The target is a type II toxin-antitoxin system toxin of the PemK/MazF family, from Imperialibacter: MISVRKGDIVRIDFPFSDGIGTKPRPALVISNEAIHKTGDVSVVQISSKEKSDSLSLPINDADLTKALPLKSYIRIHKIFVVESEMISDVLSSLNPEKYRVVADRITQLIR

The starting binder is a 124-residue nanobody (VHH): QVQLQESGGGLVQAGGSLKLSCTASGLTVSSYVMGWFRQIARKKREFVASIIPFDDITNYLDSVKGRFIISRDDAKNTLYLQMNSLKPEDTAVYYCAARGRVSPYYDESRFDYWGQGTQVTVSS

Predicted complex (target, then binder):
């Protein structure tokens, strides 16, 4: 339903098992159109909690097309495939320069 | 080849507690959606609890909510189910299960890997 692109920061709704209500969480889209056509989206976890390890990249307001409500961090090792129907909104997007930094850091973890 | 091995089942009096363990090999519990299911006789396996590694989001079957606690130990690559205030209707074979894809659905057909099960029997 919602069209997403690489670099978008999306809201993912995790439904409760009883089907009433959801737990919304932000995530960074790292997959392209070829993957999206399968009904899957690959994402990286975004957290509002600062971690003192080498696996968090801070997001600054200048990195975004639209400010996020809380200071946020990209958890570069927390990569997941979610079904696209779980995505309910596009909250913001990373500018291309910041996305490239994130992608390079993720690539370093898997080489 | 993924292996999931449950342990910790047994006989317990109503009101008692048990802690189930599921040790994984061939997958990392911190990267998979992990869950517990239970089966009474020849019925379909019933969803009990899940933990999604995305921000450790948990879900529970309504009848166990507040009594059961799902958790994991990443260093031991082990999933747990703490079962408190046990009732005779909790008697079942409990199964550990895993899937890599995050989905809005919780039925047994959505999980790819399964353990052999461990019997929990709650006496009145």
């Amino acid at each position: 339903m919602i069209s997403v692109r690489k670099g978008d920061i999306v809201r993912i709704d995790f439904p409760f098992s009883d089907g009433i209500g959801t737990k919304p969480r932000p995530a960074l889209v790292i997959s392209n159109e070829a993957i999206h056509k399968t009904g899957d989206v690959s994402v990286v976890q975004i957290s509002s909690k600062e971690k003192s390890d080498s696996l968090s990249l801070p997001i600054n307001d200048a990195d975004l097309t639209k400010a996020l409500p809380l200071k946020s961090y990209i958890r570069i090792h927390k990569i997941f495939v979610v079904e696209s129907e779980m995505i309910s909104d596009v909250l913001s997007s990373l500018n291309p320069e910041k996305y490239r930094v994130v992608a390079d850091r993720i690539t370093q973890l898997i080489r | 080849q993924v292996q999931l091995q449950e342990s910790g089942g047994g006989l317990v009096q109503a009101g008692g507690s048990l802690k189930l363990s599921c040790t994984a090999s061939g997958l990392t519990v911190s990267s998979y959606v992990m869950g517990w299911f239970r089966q009474i006789a020849r019925k379909k396996r019933e969803f009990v609890a899940s933990i999604i590694p995305f921000d450790d989001i948990t879900n529970y079957l309504d009848s166990v909510k507040g009594r059961f606690i799902i958790s994991r130990d990443d260093a031991k690559n082990t999933l747990y189910l703490q079962m408190n205030s046990l009732k005779p209707e909790d008697t079942a074979v409990y199964y550990c299960a895993a899937r890599g894809r995050v989905s809005p659905y919780y039925d047994e057909s959505r999980f790819d890997y399964w353990g052999q099960g461990t019997q929990v029997t709650v006496s009145s």

The site lies mostly on the target's strands. It has a hydrophobic patch (I12, F14, F80, V81, V82 and the helical M86), basic residues (K23, R25), acidic residues (D40, E83, E85) and a loop running from P15 to D18. The nanobody meets it mainly through CDR2 and CDR3, and numbering is sequential along each chain, with no antibody scheme. All structures and binding outcomes here are computed, and none has been measured. Each mutant is built on and compared with the best design so far, which I call the baseline.

Start with I57Q in CDR2. The binder's I57 rests against the target's F14, K23 and R25. This variant is predicted to leave the binder far less able to bind. It has no reliable pose, so the glutamine's contacts are unknown. Probably a polar amide is a poor substitute for a hydrocarbon next to an aromatic ring and the greasy stems of lysine and arginine.

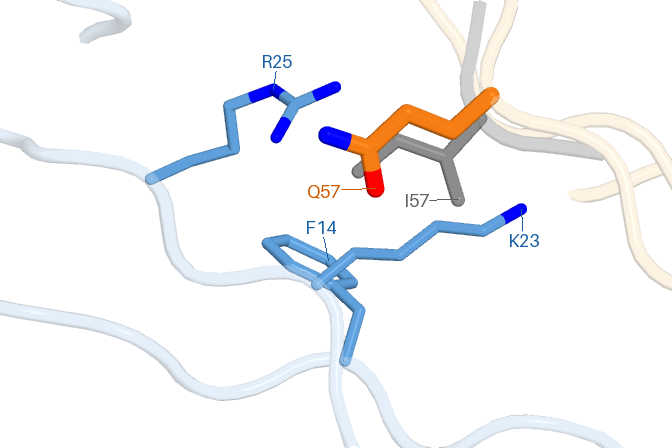
I57Q laid onto the baseline pose near target F14, K23 and R25, with the old side chain gray, the new one orange and target residues blue. Here and below, any dashes link polar atoms that lie close in one sampled model; only those that persist from model to model count as bonds in the text.

The next mutant pairs I57F with Y106F. Besides those I57 contacts, it involves CDR3's Y106, which hydrogen-bonds to the target's P15 backbone and lies against F16 and S17. The predicted affinity declines, and again the pose is uncertain. A ring may be too bulky at 57, and phenylalanine lacks tyrosine's hydrogen-bonding hydroxyl, but the two effects can't be separated.

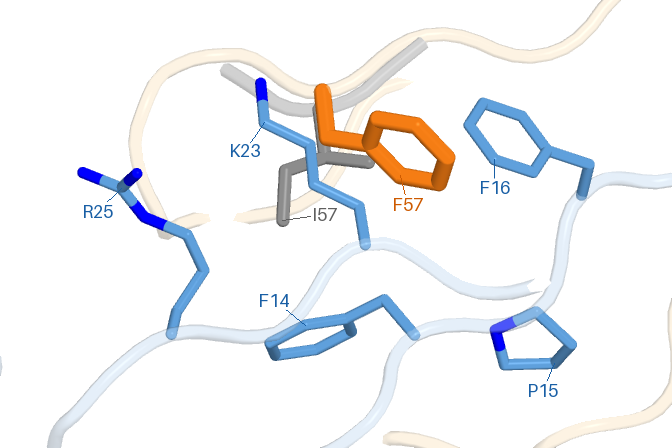
I57F with target F14, P15, F16, K23 and R25.

G100S adds a small side chain in CDR3, where the glycine only grazes the target's V81. With it applied, predicted binding is enhanced, and S100 joins the baseline. The serine also just grazes V81, so contacts don't explain the gain. One possibility is that replacing a flexible glycine steadies the loop.

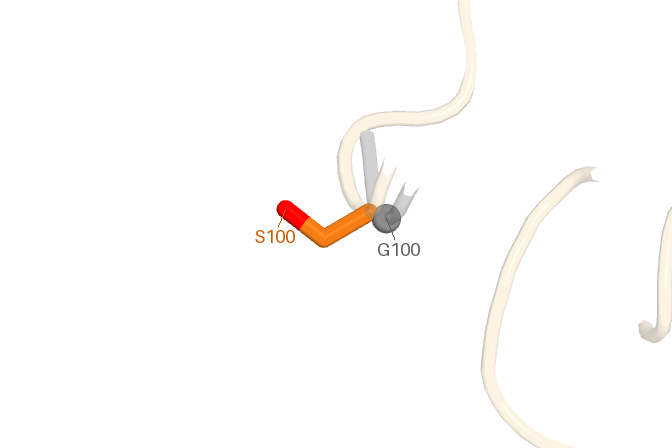
G100S, with no target residue near enough to draw.

S100D then puts a charge on that same marginal contact with V81. On a quick look at the prediction, it seems to hurt binding, so serine stays. Aspartate remains at the fringe of V81, while the binder's R101 picks up packing against that valine. My guess is that a negative charge is unwelcome in a loop approaching the target's D40 and E83, though no direct clash appears.

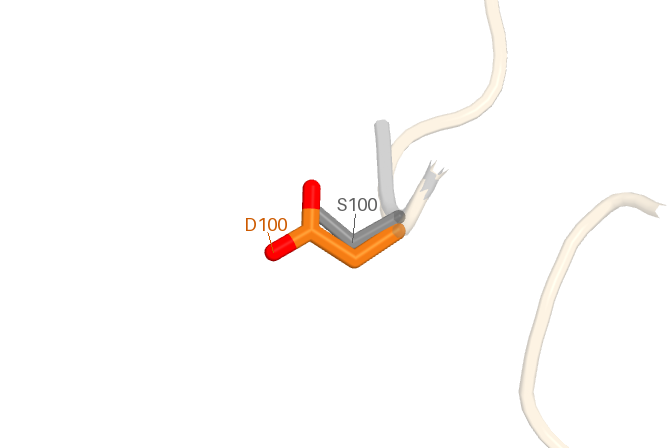
S100D, with no target residue within drawing range.

Back in CDR2, T58D replaces a threonine whose backbone hydrogen-bonds to the target's K23. The variant is expected to bind less well and is dropped. D58 makes no lasting contact with the target, not even a salt bridge to the lysine. Since the lost bond comes from the main chain, the replacement probably shifts the local backbone.

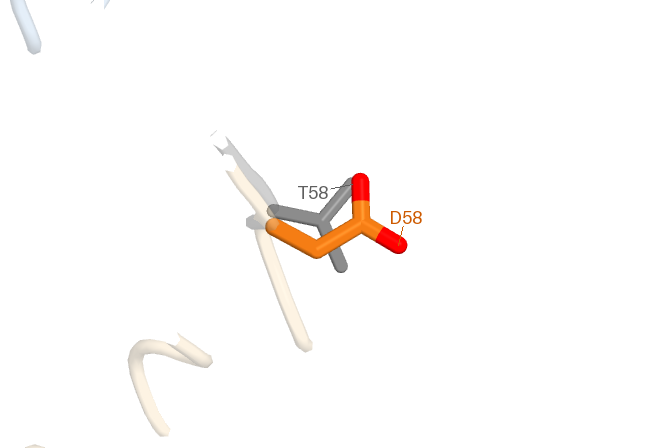
T58D, shown without target residues because none is close enough.

R101F changes a CDR3 arginine that packs against the target's D40 and E83 and forms salt bridges with both. The computed affinity falls sharply. No trustworthy pose emerges, but phenylalanine cannot pair with carboxylates, so losing the positive charge is the likely cause.

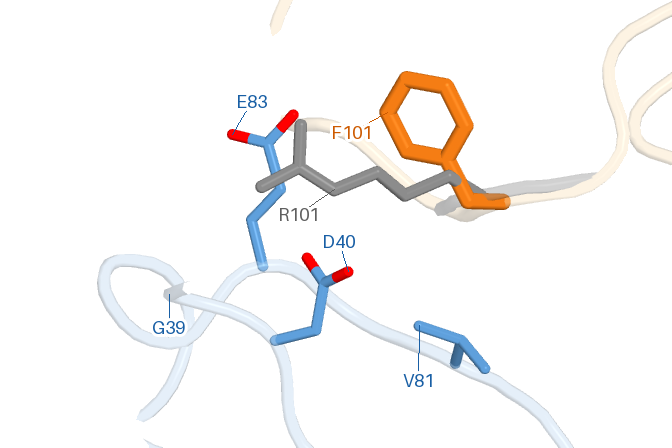
R101F with target G39, D40, V81 and E83.

N59V replaces a CDR2 asparagine that hydrogen-bonds to the backbone of the target's S17. Here the model has binding enhanced, and V59 is carried forward. The valine packs against F16 and S17, while the binder's Y106 loses its contact with F16. An exposed hydrogen bond competes with water and is often worth little, so nonpolar packing may be the better trade. Valine's liking for strand conformations could also help.

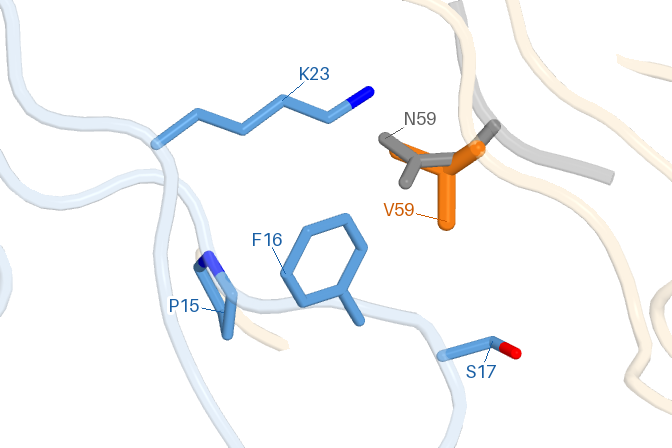
N59V beside target P15, F16, S17 and K23.

I52L swaps one isomer for another at a CDR2 position that leans on the target's F14. It seems to hurt predicted binding badly, and I52 stays. Leucine still reaches F14, but the binder's D55 loses a backbone hydrogen bond that it makes to the target's Q45 in this baseline. Moving the branch point one carbon outward may be enough to displace the loop.

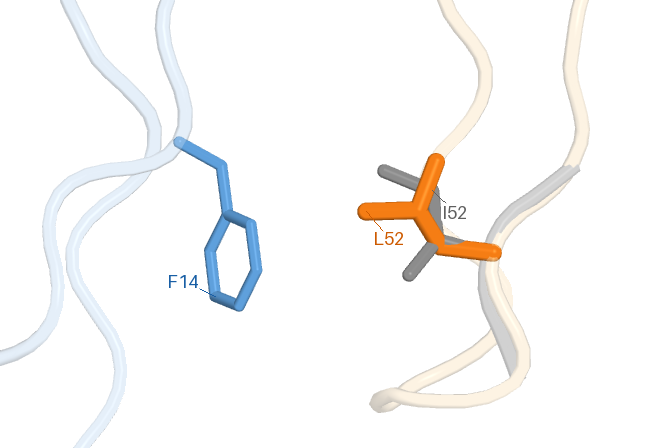
I52L next to target F14.

V102R changes a CDR3 valine that sits among the target's F14, V82 and M86 and pairs backbone to backbone with V81 and E83. The variant is predicted to be much less able to bind. Its pose can't be pinned down. A long, charged side chain presumably fits poorly in this hydrophobic spot and may disturb the backbone pairing too.

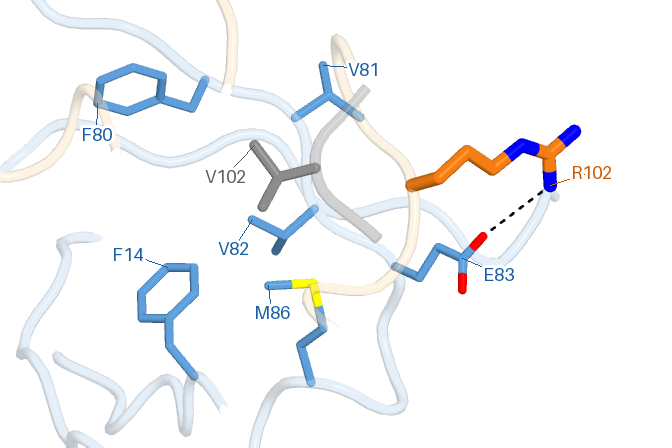
V102R among target F14, F80, V81, V82, E83 and M86.

Now take I57L with R101K. In this baseline I57 touches the target's F14 and R25, and R101 bridges D40 and E83. For the pair, modelled affinity declines, so it is not kept. L57 contacts F14, K23 and R25, while K101 holds both salt bridges and packs on V81 and E83. The contacts look intact and don't account for the drop, and this mutant alone can't say which replacement is responsible.

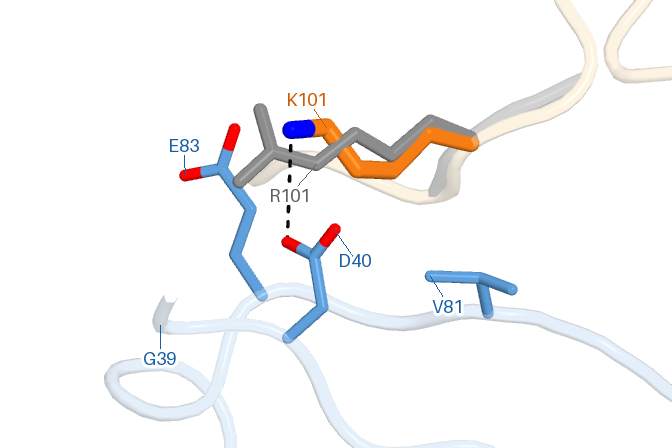
R101K with target G39, D40, V81 and E83.

I57Y with R101N revisits the same two residues, the isoleucine on F14 and R25 and the arginine on D40 and E83. With both applied, predicted binding is greatly reduced. There is no dependable pose to inspect. Asparagine removes the positive charge and tyrosine adds bulk at 57, and either or both could be the cause.

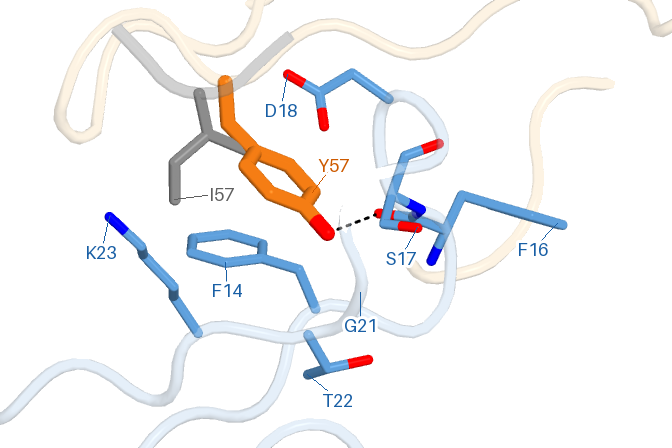
I57Y with nearby target residues, including F14, F16, S17 and K23.

P53A with R101Y changes the CDR2 proline that rests on the target's F80, along with the arginine bridging D40 and E83. The prediction suggests this hurts binding severely. A53 still touches F80, but Y101 contacts only V81, so both salt bridges are gone, as is the backbone bond from binder D55 to target Q45. Lost charge pairing and a looser CDR2 are both plausible contributors.

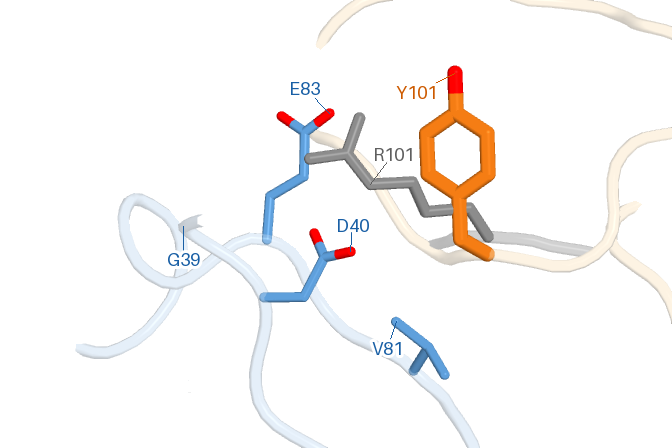
R101Y near target G39, D40, V81 and E83.

R101K with V102I changes neighbors in CDR3: the arginine paired with D40 and E83, and the valine nestled against F14, V82 and M86. This variant is predicted to be better able to bind, and both replacements enter the baseline. K101 keeps the two salt bridges and adds packing on V81. I102 preserves valine's contacts and backbone pairing and also reaches F80.

The extra carbon plausibly fills the hydrophobic patch more completely. Since R101K also appears in the pair with I57L, where predicted binding falls, it is tempting to credit V102I and blame I57L. However, none of these replacements is tested alone.

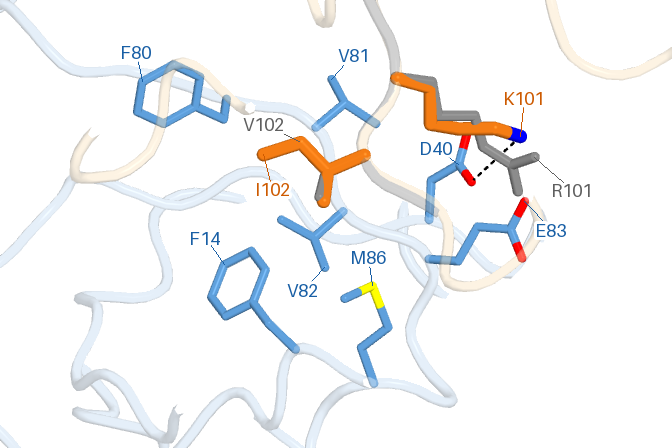
V102I and R101K with target F14, D40, F80, V81, V82, E83 and M86.

P53T changes only the proline that packs on the target's F80. The predicted affinity declines steeply, and proline stays. Threonine merely brushes K78 and F80. The target's Q45 also loses its bond to the binder's D55 backbone and gains one to the F54 backbone. That switch suggests the loop has moved, so proline probably provides shape as well as packing.

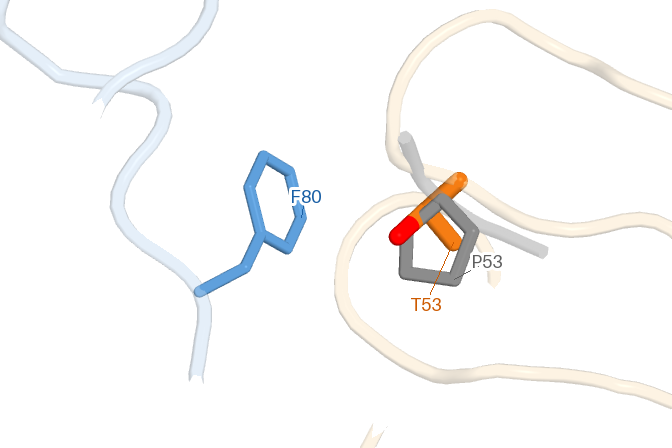
P53T beside target F80.

F54L with V59A shrinks two CDR2 side chains. F54 is surrounded by the target's I12, F14, R25, A27, Q45 and F80, whereas V59 by now only skims S17. With these applied, computed binding is sharply reduced. L54 retains F14, Q45 and F80 but loses the other three, and A59 still skims S17.

Elsewhere, the binder's D55 trades its backbone bond to Q45 for a side-chain one, Y106 gains a bond to the target's P15 backbone, and K101 loses its bridge to E83. An underfilled pocket at 54 is the likeliest explanation, though V59A may contribute.

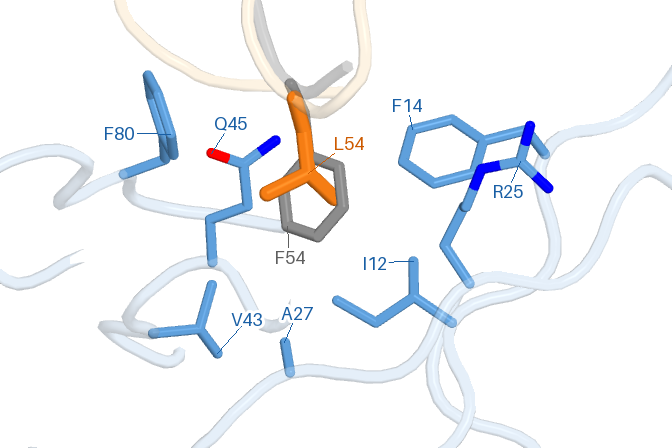
F54L within target I12, F14, R25, A27, V43, Q45 and F80.

Y105S trims a CDR3 tyrosine that lies against the target's E85 and hydrogen-bonds to it. It looks binding-neutral in the prediction, and the baseline is unchanged. Serine has no persistent target contact. The binder's Y106 gains packing and a hydrogen bond at P15, while K101 loses its bridge to E83. These shifts may cancel, or the tyrosine may simply add little.

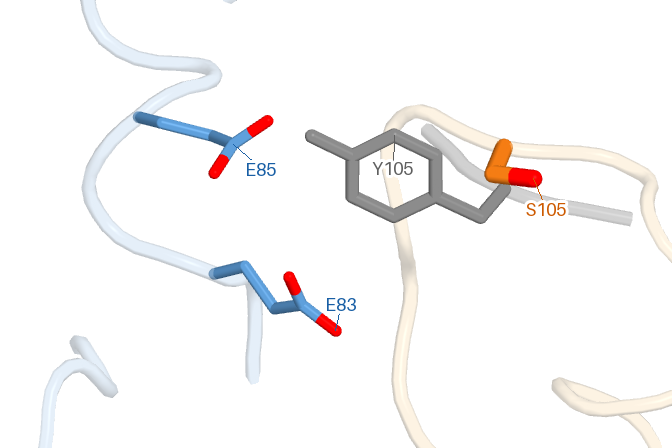
Y105S near target E83 and E85.

Y105N tries an amide in place of the same tyrosine on E85. The variant is expected to be about as able to bind as the baseline, which keeps Y105. Asparagine also fails to hold any contact, this time with no compensating changes. That suggests the tyrosine's contact with E85 is dispensable.

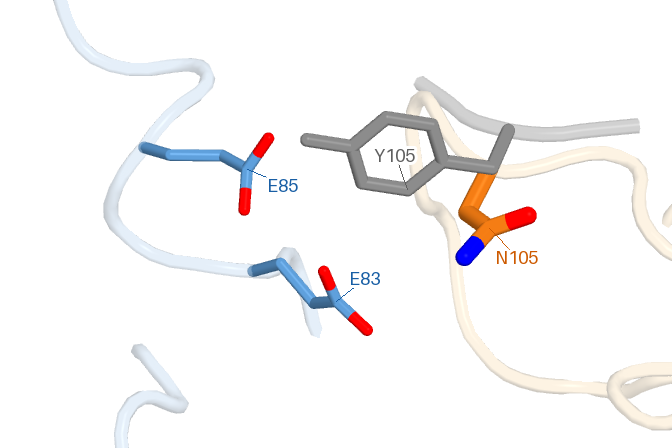
Y105N near target E83 and E85.

The best design overall carries N59V, G100S, R101K and V102I. It is predicted to bind far better than the starting nanobody, and its interface is modelled with confidence.

Its sequence is: QVQLQESGGGLVQAGGSLKLSCTASGLTVSSYVMGWFRQIARKKREFVASIIPFDDITVYLDSVKGRFIISRDDAKNTLYLQMNSLKPEDTAVYYCAARSKISPYYDESRFDYWGQGTQVTVSS

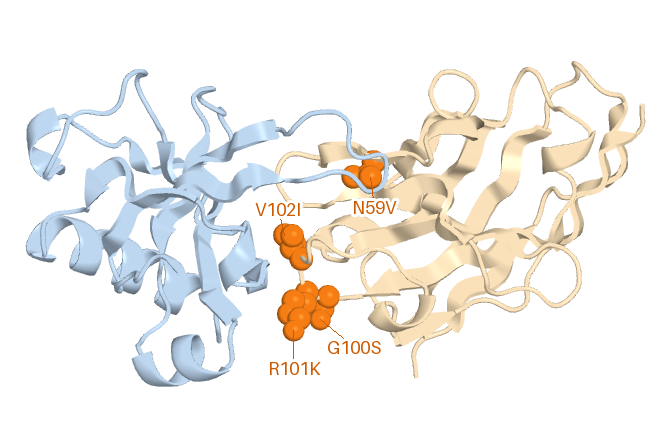
The final complex, with the target pale blue, the binder pale orange and side chains that differ from the start as orange spheres.

For this target, the predictions favor closely fitted hydrophobic side chains around its F14 and F80. In CDR2 that means isoleucine at 52 and 57, proline at 53 and probably the full phenylalanine ring at 54. Beside them, the binder's D55 forms a salt bridge with the target's R25 and a backbone bond to Q45. Every mutant seen to lose that backbone bond has much weaker predicted binding, so it is a useful sign of a well-seated loop.

In CDR3, the predictions favor a positive charge at 101 facing the target's D40 and E83, and a beta-branched hydrophobic residue at 102 whose backbone pairs with V81 and E83. Lysine and isoleucine are the best combination tried. Toward the edges, serine is preferred at 100 and valine at 59, while 105 tolerates small polar residues.

The predictions argue against uncharged residues at 101, arginine at 102, aspartate at 58 or 100, and glutamine or probably aromatics at 57. Even a swap as mild as isoleucine to leucine at 52 comes at a large predicted cost, so shape seems to matter here as much as hydrophobicity.